A glycine in the middle of a helix was the most distinctive residue of this site on the target, a DUF5405 family protein from Rouxiella. Having no side chain, it left room between mostly nonpolar neighbours. An 81-residue minibinder lay against this surface with two helices and the loop between them. All structures here were computed, and every verdict on binding came from a prediction of the interface, not from a measurement.

Target sequence: MPKSAQDEIKYAFKDCQKIAITDAYFVVLNKGSFVLAQKVINKEDGREYLSTYAVYQNLVSLLNDFVHRSVSELIYNKQKTTAKDLTAALSRLGGLCESVMDKLNKEVAQ

Starting binder: NRRRRRRSSSLERFLRRNVRLAREDIEQLFSDLERIVEEILERNGLDDDISDEEVKEEILEALEDFMRRMERLAERAARRQ

Here is the predicted structure of the unmutated complex.
Amino acid sequence: MPKSAQDEIKYAFKDCQKIAITDAYFVVLNKGSFVLAQKVINKEDGREYLSTYAVYQNLVSLLNDFVHRSVSELIYNKQKTTAKDLTAALSRLGGLCESVMDKLNKEVAQ
Amino acid sequence: NRRRRRRSSSLERFLRRNVRLAREDIEQLFSDLERIVEEILERNGLDDDISDEEVKEEILEALEDFMRRMERLAERAARRQ
């Protein structure tokens, strides 16, 4: 039984390699598929775990959906979004996708 | 001989088929998206809040074109497997 919220995250998909995209989103390699997982806090007990957002057969579909969701949330959220905010977000999203690719390439090379 | 000649595994083959996009291609697609979005913002005189629905729609159209280009790259990589 996990002893902390971090232990629960470790035990979710415990046999799967996980690549962090951000503090809150992960790519999980699960039995020949890519899982976009979101870190979630259980409101009743405060524990953190990974919840499946979606499952994909290729990485690009996962990254496309992540980028699309991120941009849509930015431009349609209740807070005002400036041109500078959007261009900074696109640059950041590019870096995140490249980092995921770099990390996965290391896993292939092992 | 079914024994691996090197360190090949079904996971390694799966990753190679699905993580074949060149970093440079991804960089170029993001660079193009950023340029197009900047052109949209400049054309509409926006240094401020992005509140105009027509501008948001243009941004999403550019994003959808970017996503189609990403998918074409992935499809080409998958067909080479």

The glycine was the target's G94, covered by the binder's first helix. Each mutant changed only the binder and was built on the running best, initially the starting design.

In F30L+D49G, the old F30 had rested on the target's V67, L93, G94 and C97, and loop residue D49 had formed a salt bridge with the target's K80. The variant was predicted to bind the target far worse. L30 reached only V67, and G49 lost the bridge. Either a poorly filled hollow or the missing charge pair could have been responsible.

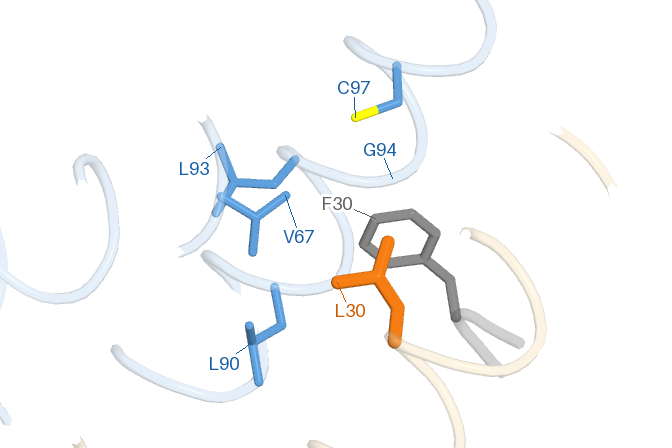
F30L with target V67, L90, L93, G94 and C97, showing the old side chain in gray, the new one in orange and target residues in blue. In every panel, a dashed line is a polar contact in that particular model; the text counts only contacts that most of the models share.

L60M+A74V altered the second helix, where L60 had touched the target's I75 and Y76, and A74 its V60. The modelled interaction kept about the strength of the running best. M60 also reached the target's H68 and S72, while V74 stayed on V60. The wider reach brought no net gain, and neither mutation was kept.

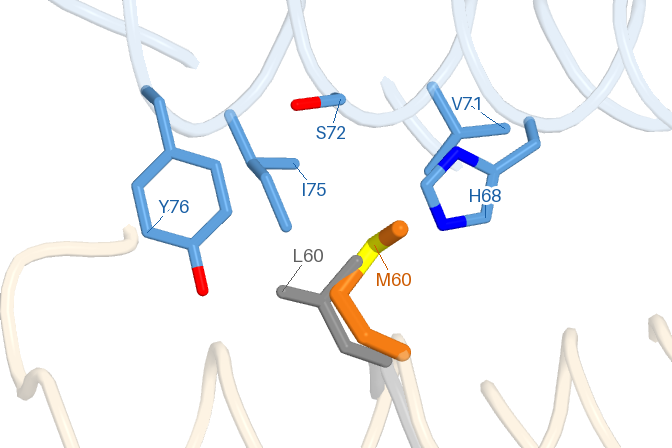
L60M with target H68, V71, S72, I75 and Y76.

N18I+L21F replaced first-helix residues that had lain against the target's F34 and N58 (N18) and its V60 (L21). There was reason to expect much weaker binding. Neither new side chain held a steady contact, and the binder's F14 came away from F34. Larger nonpolar groups apparently did not fit here.

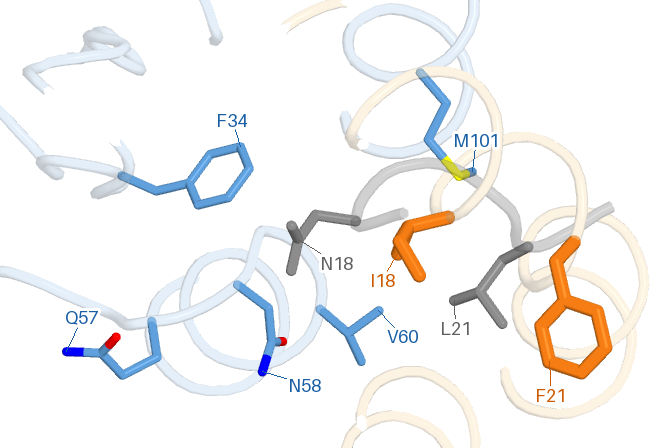
N18I+L21F with target F34, Q57, N58, V60 and M101.

N18L+D49E changed the same asparagine and lengthened the partner of the target's K80. The binder was predicted to grip far more loosely than the running best. L18 found no lasting partner, and the binder's F14 and L15 left the target's F34. E49 still touched K80 but made no salt bridge, suggesting that the right charge also needed the right reach.

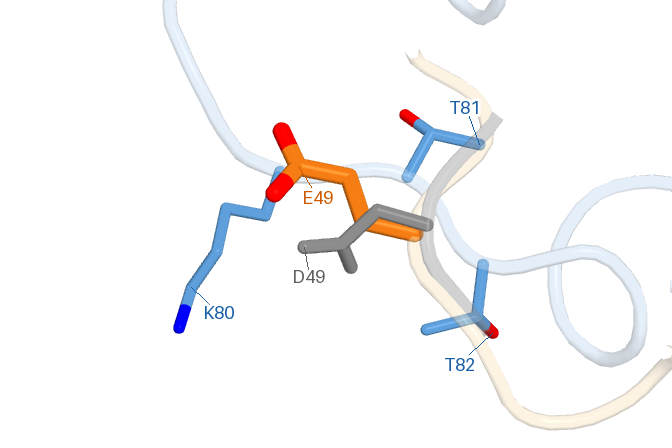
D49E with target K80, T81 and T82.

N18Y+K56R paired another replacement of N18 with one at K56, which had touched the target's I75 and Y76 and hydrogen-bonded to the I75 backbone. What this did in the model was sharply reduce binding. Y18 moved to the target's V60, and R56 kept its neighbours but not the hydrogen bond. Isoleucine, leucine and tyrosine at 18 had all lost the target's F34 and N58, hinting that a small polar residue suited that spot.

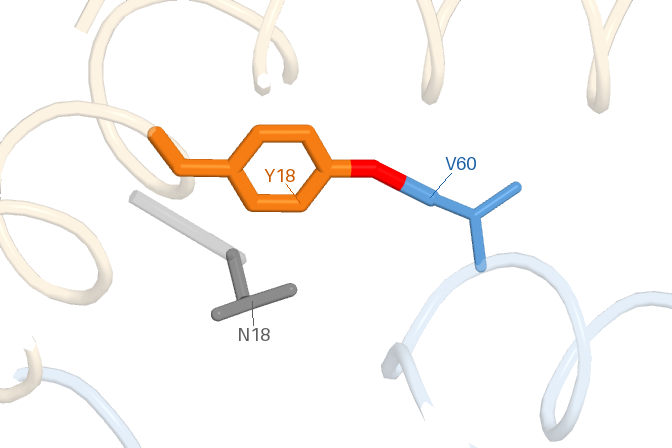
N18Y with target V60, the old binder laid onto the new pose.

V37A+M67S shortened V37, which had met the target's L86 and L90, and M67, which had lain along its N64 and H68. Relative to the running best, this weakened the predicted association. A37 only grazed L90, and S67 retained just a backbone hydrogen bond to N64. Lost nonpolar packing was the likely cost.

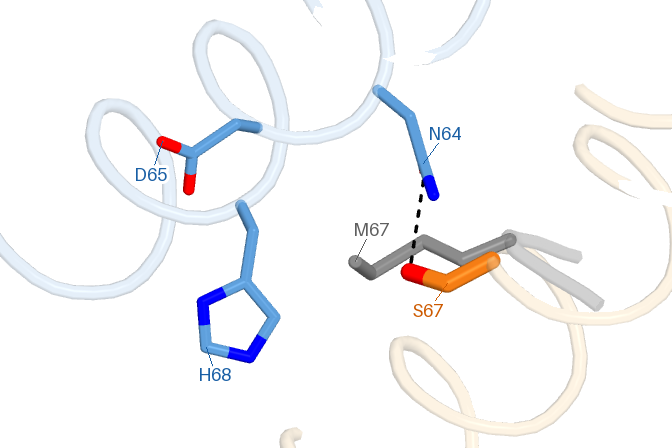
M67S with target N64, D65 and H68.

In V19M+R23K, the old V19 had sat against the target's M101, L104 and N105, and R23 had bridged to its E98 and D102. The variant was predicted to bind about as well. M19 lay on the target's L59 and M101, and K23 kept the D102 bridge. Preserving nonpolar and positive character seemed sufficient, but neither mutation was carried forward.

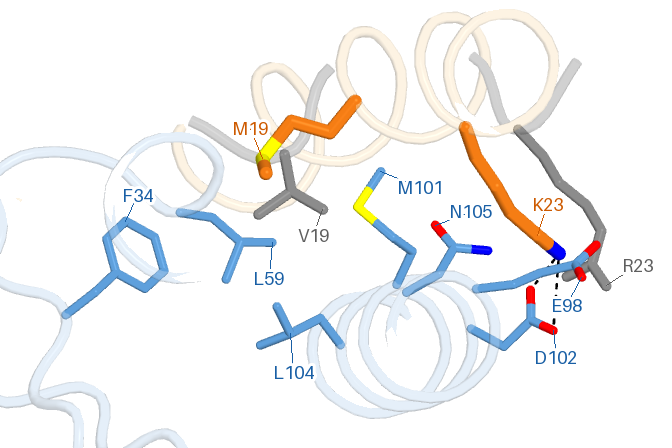
V19M+R23K with target F34, L59, E98, M101, D102, L104 and N105.

E12H+F30L changed a glutamate that had just brushed the target's V108, along with the phenylalanine over its G94. The computed interaction lost a great deal of strength against the running best. H12 touched the target's V108 and Q110 and hydrogen-bonded to its E107 backbone, but L30 met only C97. Since position 12 gained contacts, the missing ring was the likelier cause.

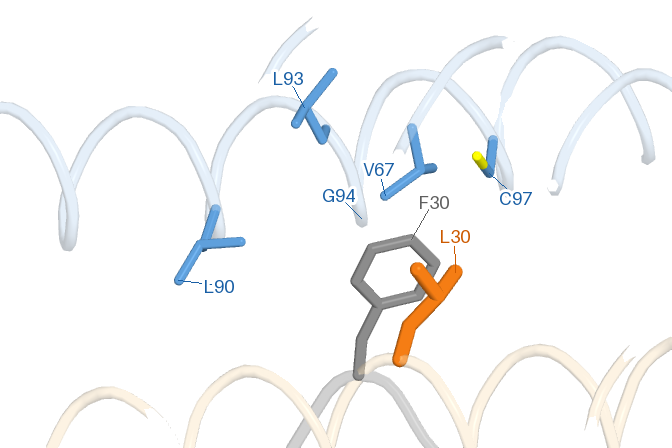
F30L with target V67, L90, L93, G94 and C97.

F30K+D48A put a charge in place of that ring and trimmed a loop residue that had skimmed the target's T81, T82 and A83. Binding was expected to be much weaker. K30 touched G94 and bridged to the target's E98, while A48 made a backbone hydrogen bond with A83. These polar links evidently could not replace the ring's contact with the target's V67, L93 and C97.

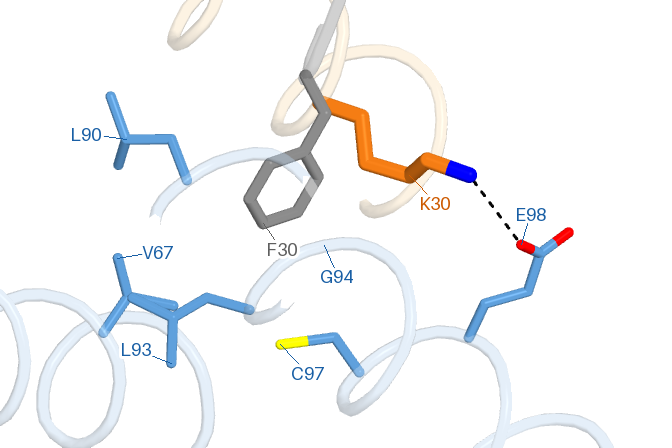
F30K with target V67, L90, L93, G94, C97 and E98.

F30Y+L33M added a hydroxyl to the ring and replaced a leucine that had leaned on the target's L90. With both made, the modelled grip was far looser than that of the running best. Y30 kept the target's V67 and G94 but lost L93 and C97, and M33 had no steady contact. The hollow may have had no place for a hydroxyl, though losing L33 could also have mattered.

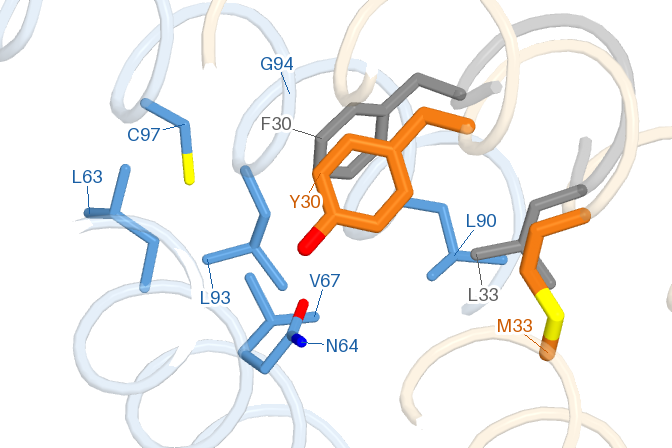
F30Y+L33M with target L63, N64, V67, L90, L93, G94 and C97.

L11R+L60M changed a first-helix leucine with no steady target contact and the leucine beside the target's I75 and Y76. The effect was to boost predicted binding, and this mutant became the running best. M60 again extended to the target's H68 and S72, while R11 had no regular partner. Because L60M had been neutral alongside A74V, the contacts did not settle where the gain came from.

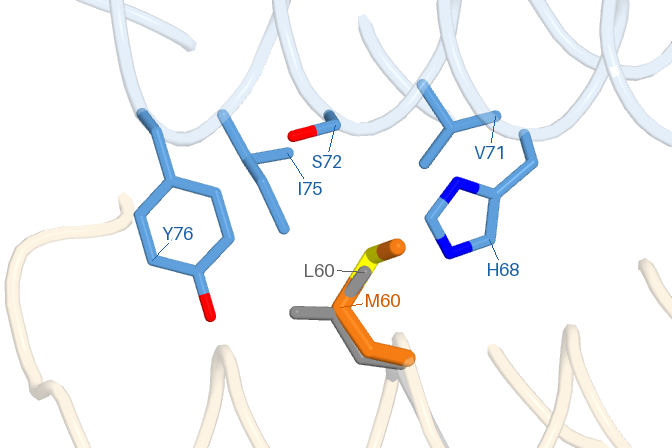
L60M with target H68, V71, S72, I75 and Y76.

In R16I+E34R, the old R16 had only grazed the target's V108 in the running best, and E34 had touched its L90 and S91. The mutations strengthened the modelled association, and both were carried forward. I16 met the target's N58, and R34 stayed on L90. These contacts explained little, although removing a negative charge from the helix facing the target's acidic E98 and D102 may have helped.

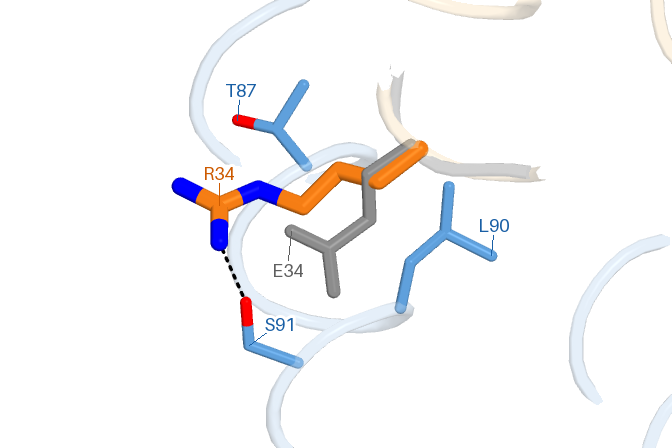
E34R with target T87, L90 and S91.

E53Q+L63F altered second-helix residues that had brushed the target's Y76 (E53) and nestled against its H68 and V71 (L63). The variant was predicted to bind far worse. Q53 had no steady contact, while F63 added the target's V67, and first-helix contacts rearranged. The ring may have crowded a space that also held the binder's F30.

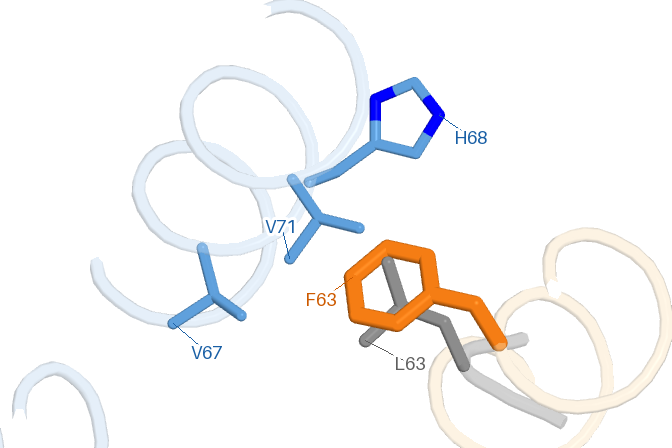
L63F with target V67, H68 and V71.

F30H+I59A replaced the ring over the target's G94 and an isoleucine that had touched its I75 and L86. The predicted interaction lost much of its strength against the running best. The binder took a different pose, with H30 off the target and A59 only skimming the target's A83, T87 and L90. Weakening two nonpolar anchors together probably unseated it.

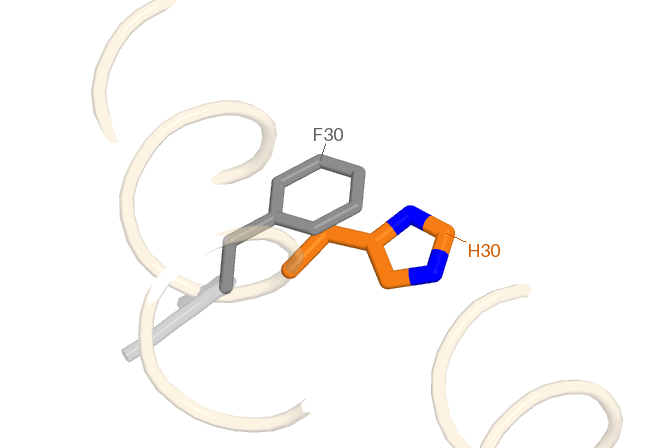
F30H with the old binder laid onto the new pose and no target residue near enough to draw.

R20K+F30L changed an arginine that had touched the target's N105, together with the phenylalanine against its V67, L93, G94 and C97. There was reason to expect weaker binding. The pose shifted, K20 lost steady contact, and L30 reached only C97. As before, leucine seemed unable to span the hollow.

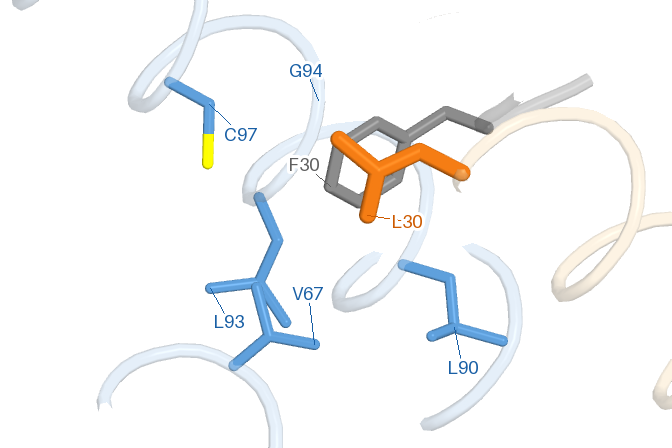
F30L with target V67, L90, L93, G94 and C97.

E12Y+A78D changed one residue in each helix, neither of which had held a steady target contact in the running best. The binder was predicted to grip more tightly, and this mutant became the running best. Y12 settled among the target's L29, G32, S33, F34 and V108 and hydrogen-bonded to the backbone of its N30, G32 and S33. D78 made no steady contact, so tyrosine, offering both a ring and a hydrogen-bonding group, was the likelier contributor.

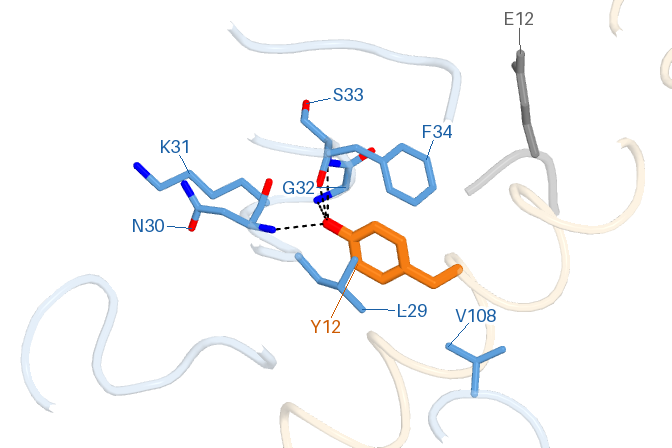
E12Y with target L29, N30, K31, G32, S33, F34 and V108, the old binder laid onto the new pose.

D49E+M67S replaced the aspartate bridged to the target's K80 and the methionine along its N64 and H68. This reduced computed binding, and the running best stood. E49 again failed to form the salt bridge. S67 gained a further hydrogen bond to N64 but gave up the methionine's packing, and either loss could account for the result.

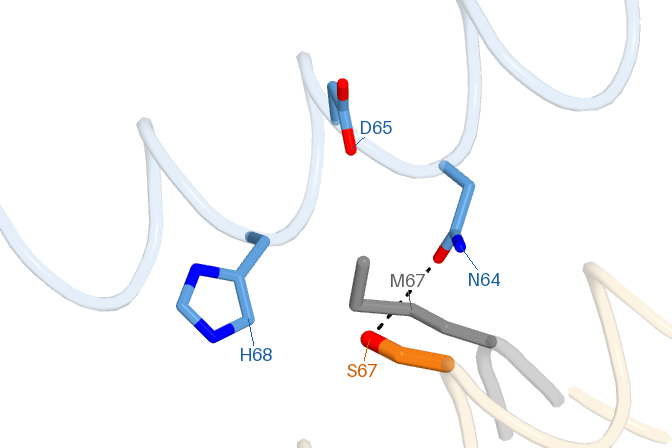
M67S with target N64, D65 and H68.

The best design overall carried L11R+E12Y+R16I+E34R+L60M+A78D. It was predicted to bind far better than the start, with a confidently modelled interface. In that complex, the binder's R11 touched the target's G32, I16 lay among the target's F34, L104, N105 and V108, and R34 hydrogen-bonded to its S91.

Final binder: NRRRRRRSSSRYRFLIRNVRLAREDIEQLFSDLRRIVEEILERNGLDDDISDEEVKEEIMEALEDFMRRMERLAERADRRQ

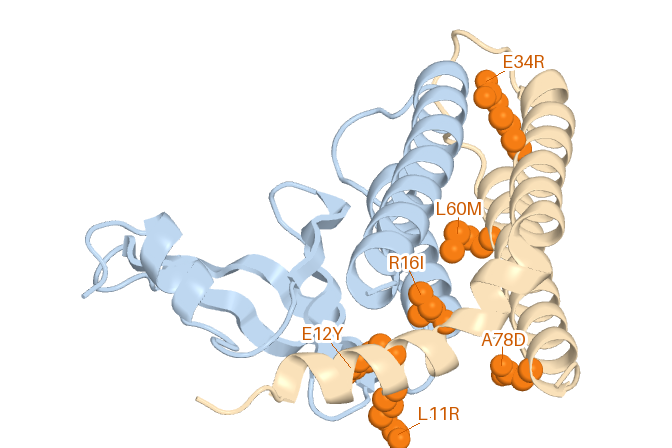
The whole final complex, with the target pale blue, the binder pale orange and side chains that differ from the start as orange spheres.

Although paired mutations left individual credit uncertain, the predictions most consistently favored phenylalanine at binder position 30, over the target's V67, G94 and C97. Every mutant with leucine, lysine, tyrosine or histidine there fared worse. Around it they favored aliphatic side chains: V37 and I59 against the target's L86, leucine at 63 against its V71, and methionine at 67 along its N64 and H68. Either leucine or methionine served at 60, and valine or methionine at 19.

Toward the edges, the predictions favored tyrosine at 12 beside the target's L29 to F34 stretch, isoleucine at 16, asparagine at 18 near its N58, and arginine at 34. They also favored a positive residue at 23 for the target's D102, aspartate at 49 for its K80, and lysine at 56 for its I75 backbone. The changes to avoid were shrinking the nonpolar anchors, adding bulk at 18, 21 or 63, and swapping aspartate 49 for glutamate or glycine.